Design review of a minibinder against an Acidobacteriota thioredoxin-like protein

The starting design was a 72-residue minibinder that laid its second and third helices against a mostly helical site on a thioredoxin-like fold domain-containing protein from an Acidobacteriota bacterium. All structures and binding effects were computed with a model, not measured.

Target sequence: MEAESYENPDLASFINENFVPLGVHINENRKNFHRFDVVWTPTVLVSNADGKERYRLEGYLSKDEFRAFLEMGLGRVAFMKKDFANAEKHYSNVLDQNPDSHFAPEAVYYRGVSNYSSTHDHTVLADVAKTFTEKYQDSEWALKSVPWLNE

Starting binder: MIPLTDEEMEREARDIARKYRDVRSQEAQARLVYRELSELHPEMDPDDFFDLFNRAMDHLREYRRRYRARRA

The predicted pose of the binder on its target:
Amino acid sequence: MEAESYENPDLASFINENFVPLGVHINENRKNFHRFDVVWTPTVLVSNADGKERYRLEGYLSKDEFRAFLEMGLGRVAFMKKDFANAEKHYSNVLDQNPDSHFAPEAVYYRGVSNYSSTHDHTVLADVAKTFTEKYQDSEWALKSVPWLNE
Amino acid sequence: MIPLTDEEMEREARDIARKYRDVRSQEAQARLVYRELSELHPEMDPDDFFDLFNRAMDHLREYRRRYRARRA
Repeated sequence: MEAESYENPDLASFINENFVPLGVHINENRKNFHRFDVVWTPTVLVSNADGKERYRLEGYLSKDEFRAFLEMGLGRVAFMKKDFANAEKHYSNVLDQNPDSHFAPEAVYYRGVSNYSSTHDHTVLADVAKTFTEKYQDSEWALKSVPWLNE
Repeated sequence: MIPLTDEEMEREARDIARKYRDVRSQEAQARLVYRELSELHPEMDPDDFFDLFNRAMDHLREYRRRYRARRA
């Protein structure tokens, strides 16, 4: 029941810089990862400063994909606070690090929704849907973008 | 313009997903759900609207998963 990701120096720095100031501790003695609502182990939760769950991982990921998961969590926290500029930044970071990440389709989707939510520029949504006609066509996020295609 | 609570969003998402669960084309299904939610909530903030839409789509995905699991 441990987050082996803490043994990666680059990942540890990322975690310490982004989660401790938010009032969420990923304890290096691993207490906080012990026996959450686990159906499959490991389970990791990203919560906002009030402890409200915003993103959940069940199962095992590589170190690089776990970093992407954490970045998606930061994006989700920002998005739910309506901090759309920072949400967009976090989703962009996922894509910049690895456009083939398991999280890449969701990041494309929510980057566009974050931009639209602040700018109300519907062409951003159309651009997202066009992207899904070219990439990630088998993802659930491609389906979720279908209503934005030109008709 | 009245924000829905989390429980109201989840209930509405579940109800609209149930309404359209038997639509054969997944693309038609997505378009129907999107259109109806747009008509029901013409002034909802975009981030809340997409949260509601995505909850509904997640319920539809779960219906499809349970159907396939039953046949396996």

On binder helix 2, Arg31 and Tyr34 held the target stretch from Val146 to Glu151. On helix 3, Asp47 lay against target Phe79 and Phe84, Phe50 sat among target Val113, Tyr116, Leu125 and Trp148, and Asn54 hydrogen-bonded to target Tyr109 and Tyr110. Each step changed the incumbent, the best binder so far.

Step 1 changed glutamate 27 to leucine, arginine 31 to methionine and aspartate 58 to arginine, and the modelled interface deteriorated sharply. No reliable pose emerged. Methionine cannot reproduce Arg31's bonds to target Glu151 and the Val146 backbone, and Arg58 would face target Lys144 with a like charge, so lost polar pairing may have contributed.

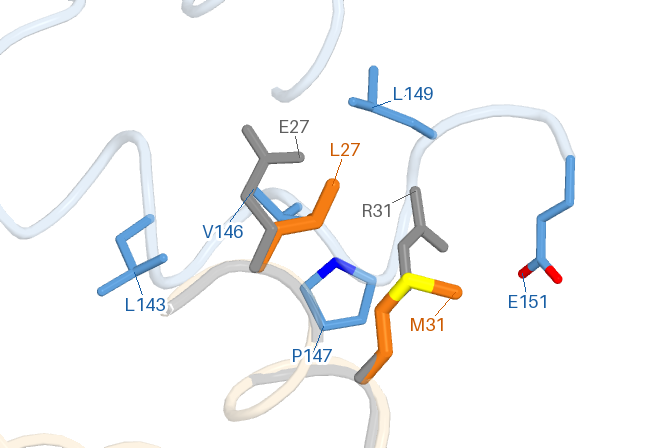
Arginine 31 to methionine and glutamate 27 to leucine are laid onto the earlier pose near target Val146 and Glu151, with old side chains gray, new ones orange and target residues blue. Throughout, dashed lines are the polar contacts of just the one model drawn; the text goes by what most predictions agree on, which may be fewer bonds.

Step 2, alanine 30 to valine on helix 2, was computed to be unfavorable. Valine kept target Pro147 and reached Leu143, but binder Phe53, Asn54 and Met57 each lost some packing, suggesting that helix 3 sat less well in this variant.

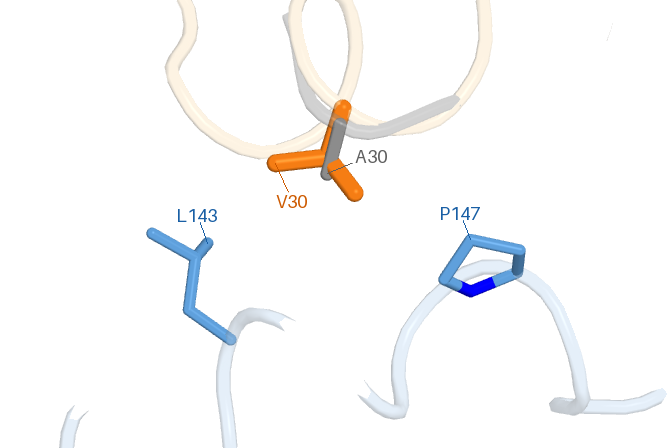
Alanine 30 to valine is shown with target Leu143 and Pro147.

In step 3, phenylalanine 53 to leucine was predicted to impair binding. The helix 3 ring had rested on target Lys144 and Pro147, whereas leucine only grazed Tyr109, probably lacking the reach to cover the same surface.

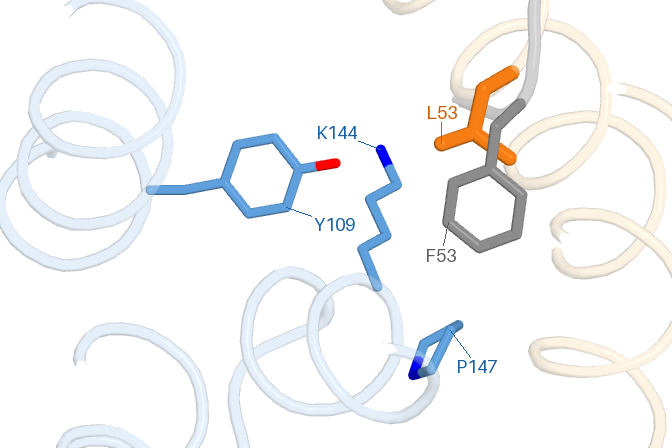
Phenylalanine 53 to leucine appears beside target Tyr109, Lys144 and Pro147.

Step 4 combined leucine 40 to arginine, phenylalanine 53 to tyrosine and methionine 57 to valine. The modelled interface improved, and this design became the incumbent. Tyr53 kept the ring's packing and added a hydrogen bond to the target Lys144 backbone. Val57 retained target Leu143 and Lys144, binder Arg61 newly reached Leu143, and Arg40 made no lasting contact. The hydrogen bond is a plausible cause, although no change was tested alone.

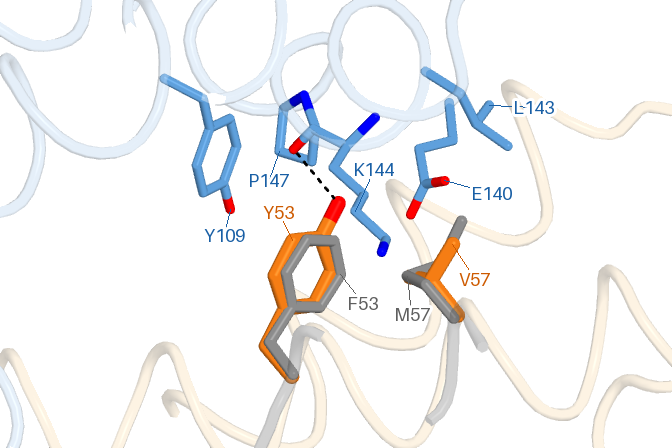
Phenylalanine 53 to tyrosine and methionine 57 to valine are drawn with target Leu143, Lys144 and Pro147.

Step 5, tyrosine 34 to isoleucine, gave a far poorer predicted binder. Isoleucine still touched target Pro147 but lost both the packing and the hydrogen bond with Trp148, and the binder shifted. A short, branched side chain apparently could not span the distance from helix 2.

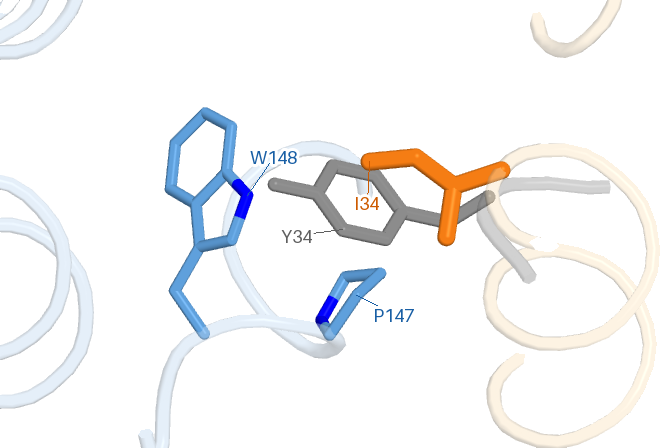
Tyrosine 34 to isoleucine is shown against target Pro147 and Trp148.

Step 6 changed tyrosine 53 to leucine, asparagine 54 to phenylalanine and arginine 61 to histidine, a set predicted to be very harmful. The binder could not be placed with confidence. The old residues had hydrogen-bonded to target Lys144, Tyr109 and Tyr110 and paired with Glu140, so helix 3 probably lost several attachments together.

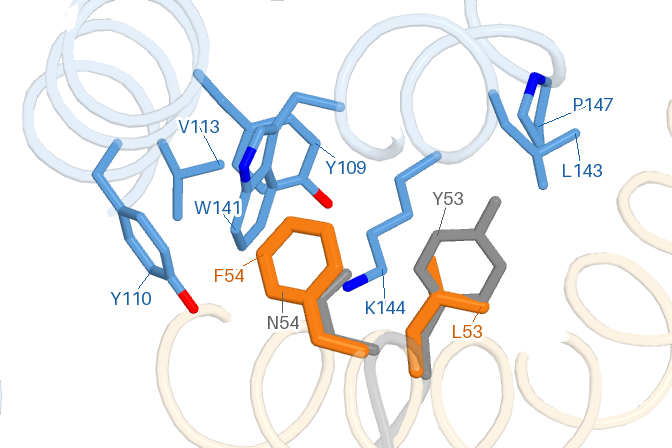
Asparagine 54 to phenylalanine and tyrosine 53 to leucine are laid onto the earlier pose near target Tyr109, Tyr110 and Lys144.

With proline 46 to methionine, aspartate 47 to methionine and phenylalanine 50 to tyrosine, step 7 was computed to be strongly unfavorable. Met46 lost target His120, Met47 gained Met80 but gave up Phe84 and the Lys82 salt bridge, and Tyr50 lost Tyr116. Putting a hydroxyl in a largely nonpolar pocket may have been costly, as may removing proline from the start of helix 3.

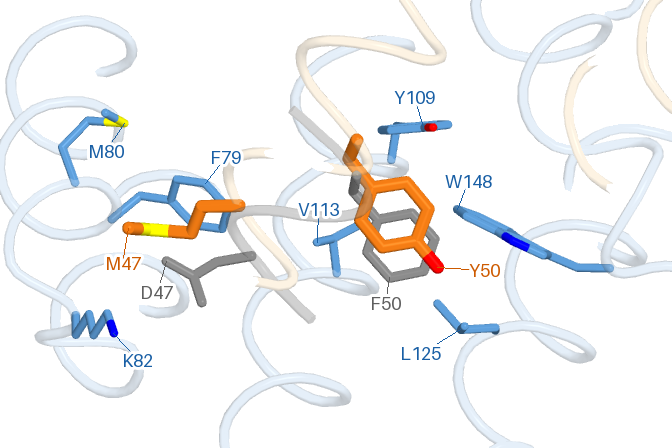
Phenylalanine 50 to tyrosine and aspartate 47 to methionine appear with target Phe79, Lys82, Val113 and Trp148.

Step 8 tried alanine 30 to valine on the incumbent from step 4, where it was predicted to be harmless. Valine added target Leu143 and Val146 to its Pro147 contact, but the extra packing brought no evident benefit, and alanine stayed.

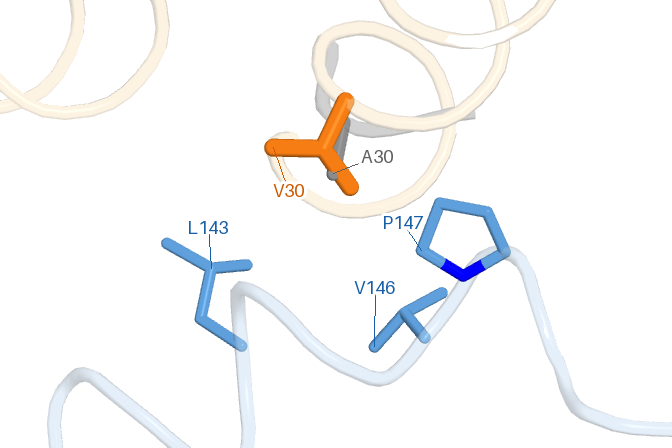
Alanine 30 to valine is drawn beside target Leu143, Val146 and Pro147.

Step 9 changed alanine 30 to methionine, phenylalanine 50 to tryptophan and arginine 61 to tyrosine. These were predicted to impair binding severely, and left no trustworthy pose. Tryptophan may have overfilled the Phe50 pocket, but the added bulk at position 30 and the loss of Arg61's salt bridge to target Glu140 are also candidates.

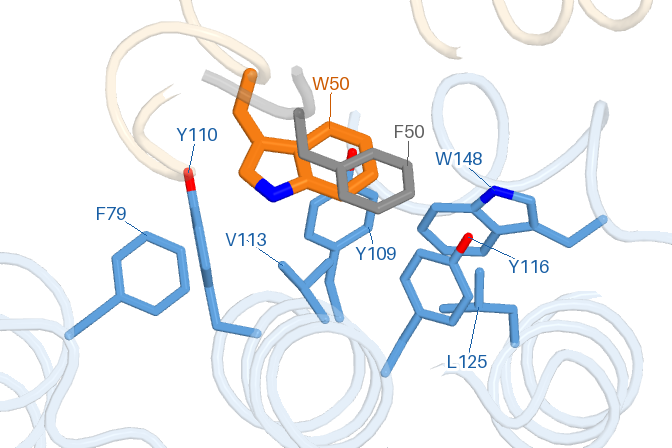
Phenylalanine 50 to tryptophan is shown among target Val113, Tyr116, Leu125 and Trp148.

Step 10, aspartate 47 to valine, produced a better predicted binder and was carried forward. Aspartate had paired with target Lys82 while lying against Phe79 and Phe84. Valine kept both rings and added Met80. A small nonpolar side chain probably suited this greasy patch better than a carboxylate, which is costly to shield from water. The gain came despite losing that salt bridge and binder Pro46's contacts with target Tyr116 and His120.

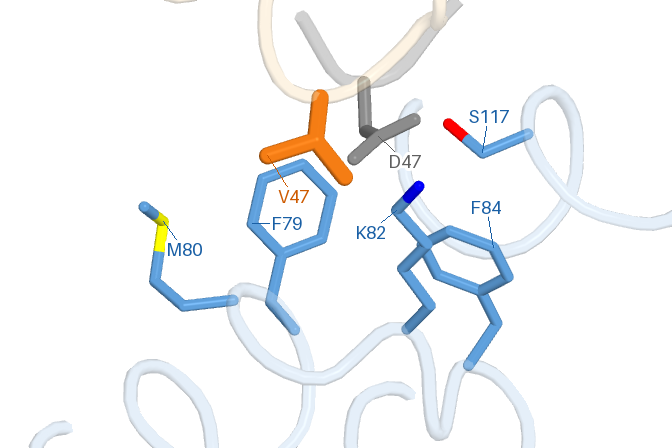
Aspartate 47 to valine appears with target Phe79, Met80, Lys82 and Phe84.

In step 11, arginine 31 to lysine, phenylalanine 50 to leucine and tyrosine 53 to glutamine made the modelled interface deteriorate greatly. Lys31 kept the charge but lost the bonds to target Glu151 and the Val146 backbone. Leu50 held only target Val113, and Gln53 merely brushed the surface. All three had reduced contacts, so the blame cannot be assigned to one.

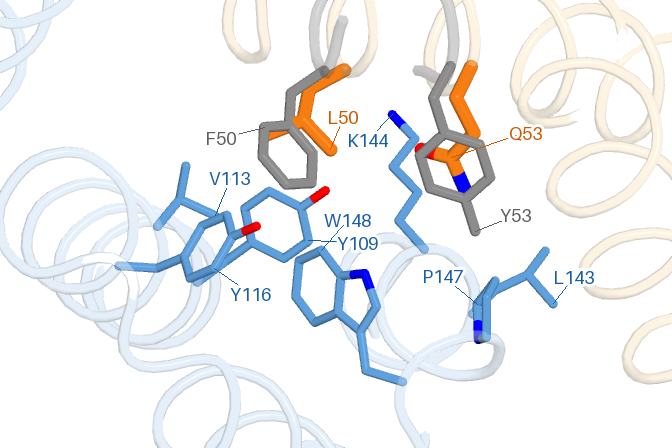
Phenylalanine 50 to leucine and tyrosine 53 to glutamine are drawn with target Val113, Lys144 and Trp148.

Step 12, glutamate 27 to glutamine, was computed to be neutral and was not kept. Both side chains lay against target Val146, suggesting that the charge at this helix 2 position mattered little.

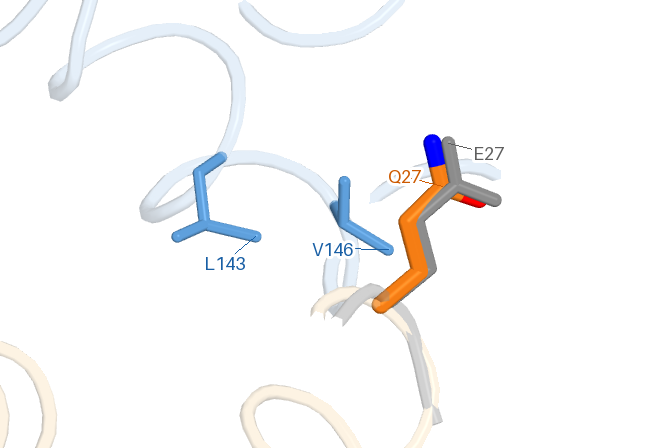
Glutamate 27 to glutamine is shown near target Leu143 and Val146.

Changing tyrosine 34 to tryptophan in step 13 was predicted to be harmless, and the incumbent stood. Tryptophan covered target Pro147 and Trp148 without the hydrogen bond, while binder Phe50 gained target Leu125. Set beside the isoleucine result, this suggests that aromatic packing mattered more than the hydroxyl.

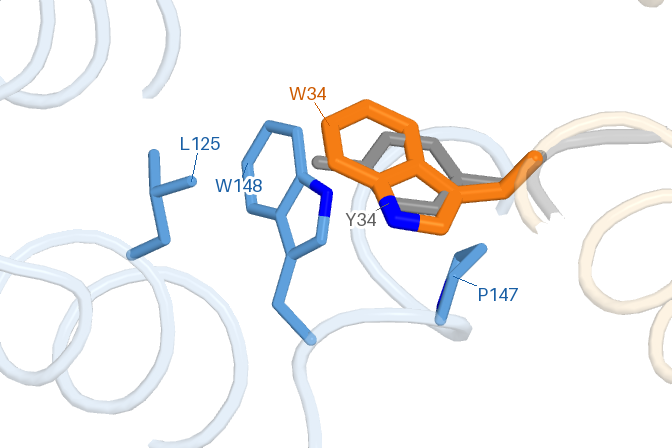
Tyrosine 34 to tryptophan appears beside target Leu125, Pro147 and Trp148.

Step 14 joined glutamate 27 to glutamine, valine 47 to leucine and asparagine 54 to tyrosine, giving a much poorer predicted binder with no dependable pose. Since Gln27 alone had been neutral, suspicion falls on the other two. A ring at position 54 could crowd the target tyrosines that asparagine had bonded to, and leucine might fit the Phe79 patch less well.

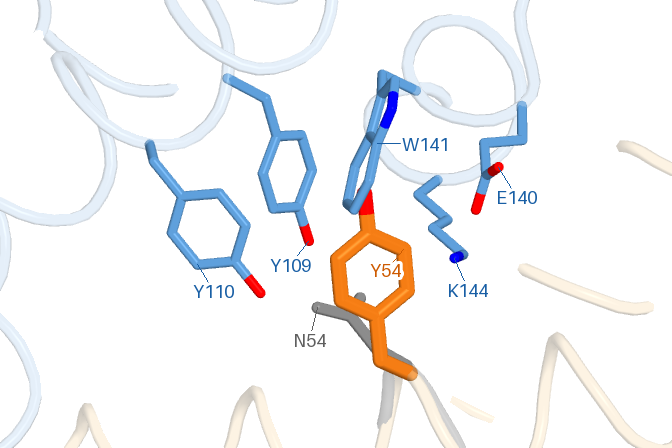
Asparagine 54 to tyrosine is laid onto the earlier pose near target Tyr109, Tyr110 and Trp141.

Step 15, glutamate 27 to arginine, left the modelled interface about as good as the incumbent's and was not adopted. Contact with target Val146 survived the charge reversal, probably because it relied on the side chain's carbon stem.

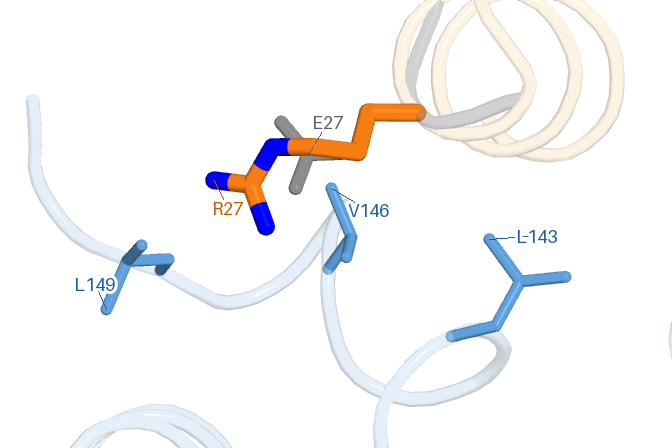
Glutamate 27 to arginine is drawn with target Leu143, Val146 and Leu149.

Step 16 repeated alanine 30 to valine, now with Val47 present, and was computed to make little difference. Valine again reached target Leu143 and Val146 as well as Pro147, and alanine was again retained. These local contacts do not explain why the same change was unfavorable on the starting design.

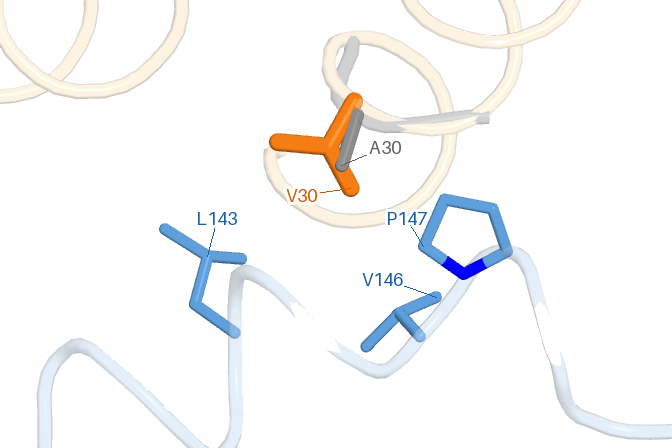
Alanine 30 to valine is shown facing target Leu143, Val146 and Pro147.

In step 17, glutamate 27 to tyrosine was predicted to be neither helpful nor harmful. The ring added target Leu143 to the Val146 contact, apparently to little effect, so glutamate remained.

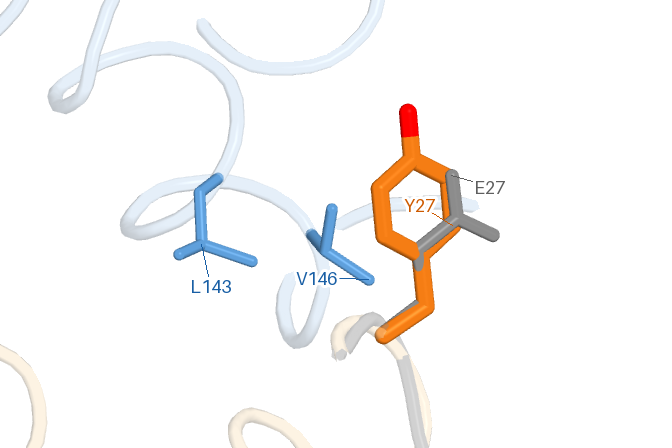
Glutamate 27 to tyrosine appears next to target Leu143 and Val146.

The best design was the incumbent from step 10, a better predicted binder than the start, with a confidently modelled interface. It carried Arg40, Val47, Tyr53 and Val57, and its unchanged loop residue Asp45 formed a salt bridge with target Lys82.

Final binder: MIPLTDEEMEREARDIARKYRDVRSQEAQARLVYRELSERHPEMDPVDFFDLYNRAVDHLREYRRRYRARRA

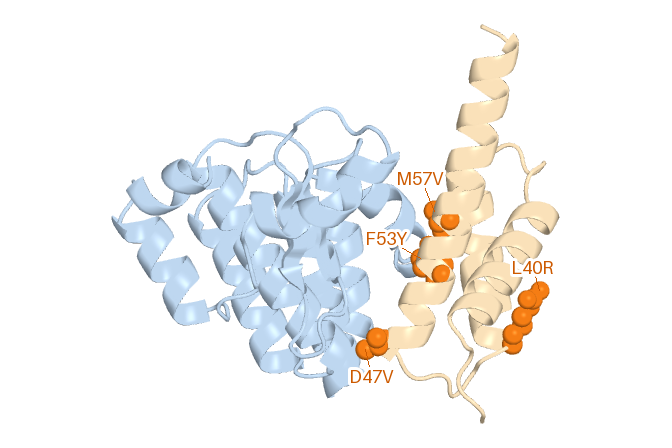
The whole final complex is shown with the target pale blue, the binder pale orange and the side chains that differ from the start as orange spheres.

The predictions favor a binder with aromatic side chains around target Pro147 and Trp148: tyrosine or tryptophan at 34, phenylalanine at 50, and tyrosine at 53, where it can also bond to the target Lys144 backbone. At 47 they prefer compact, nonpolar valine to aspartate against target Phe79, Met80 and Phe84. They also support keeping the polar contacts of binder Arg31, Asn54, Asp58 and Arg61, although these residues, like Phe50, were changed only in combinations. Binder position 27 tolerated varied chemistry, and extra bulk at 30 gained nothing. The predictions weigh against aliphatic replacements for the rings at 34 and 53 and, less certainly, against resizing Phe50 or putting a ring at 54.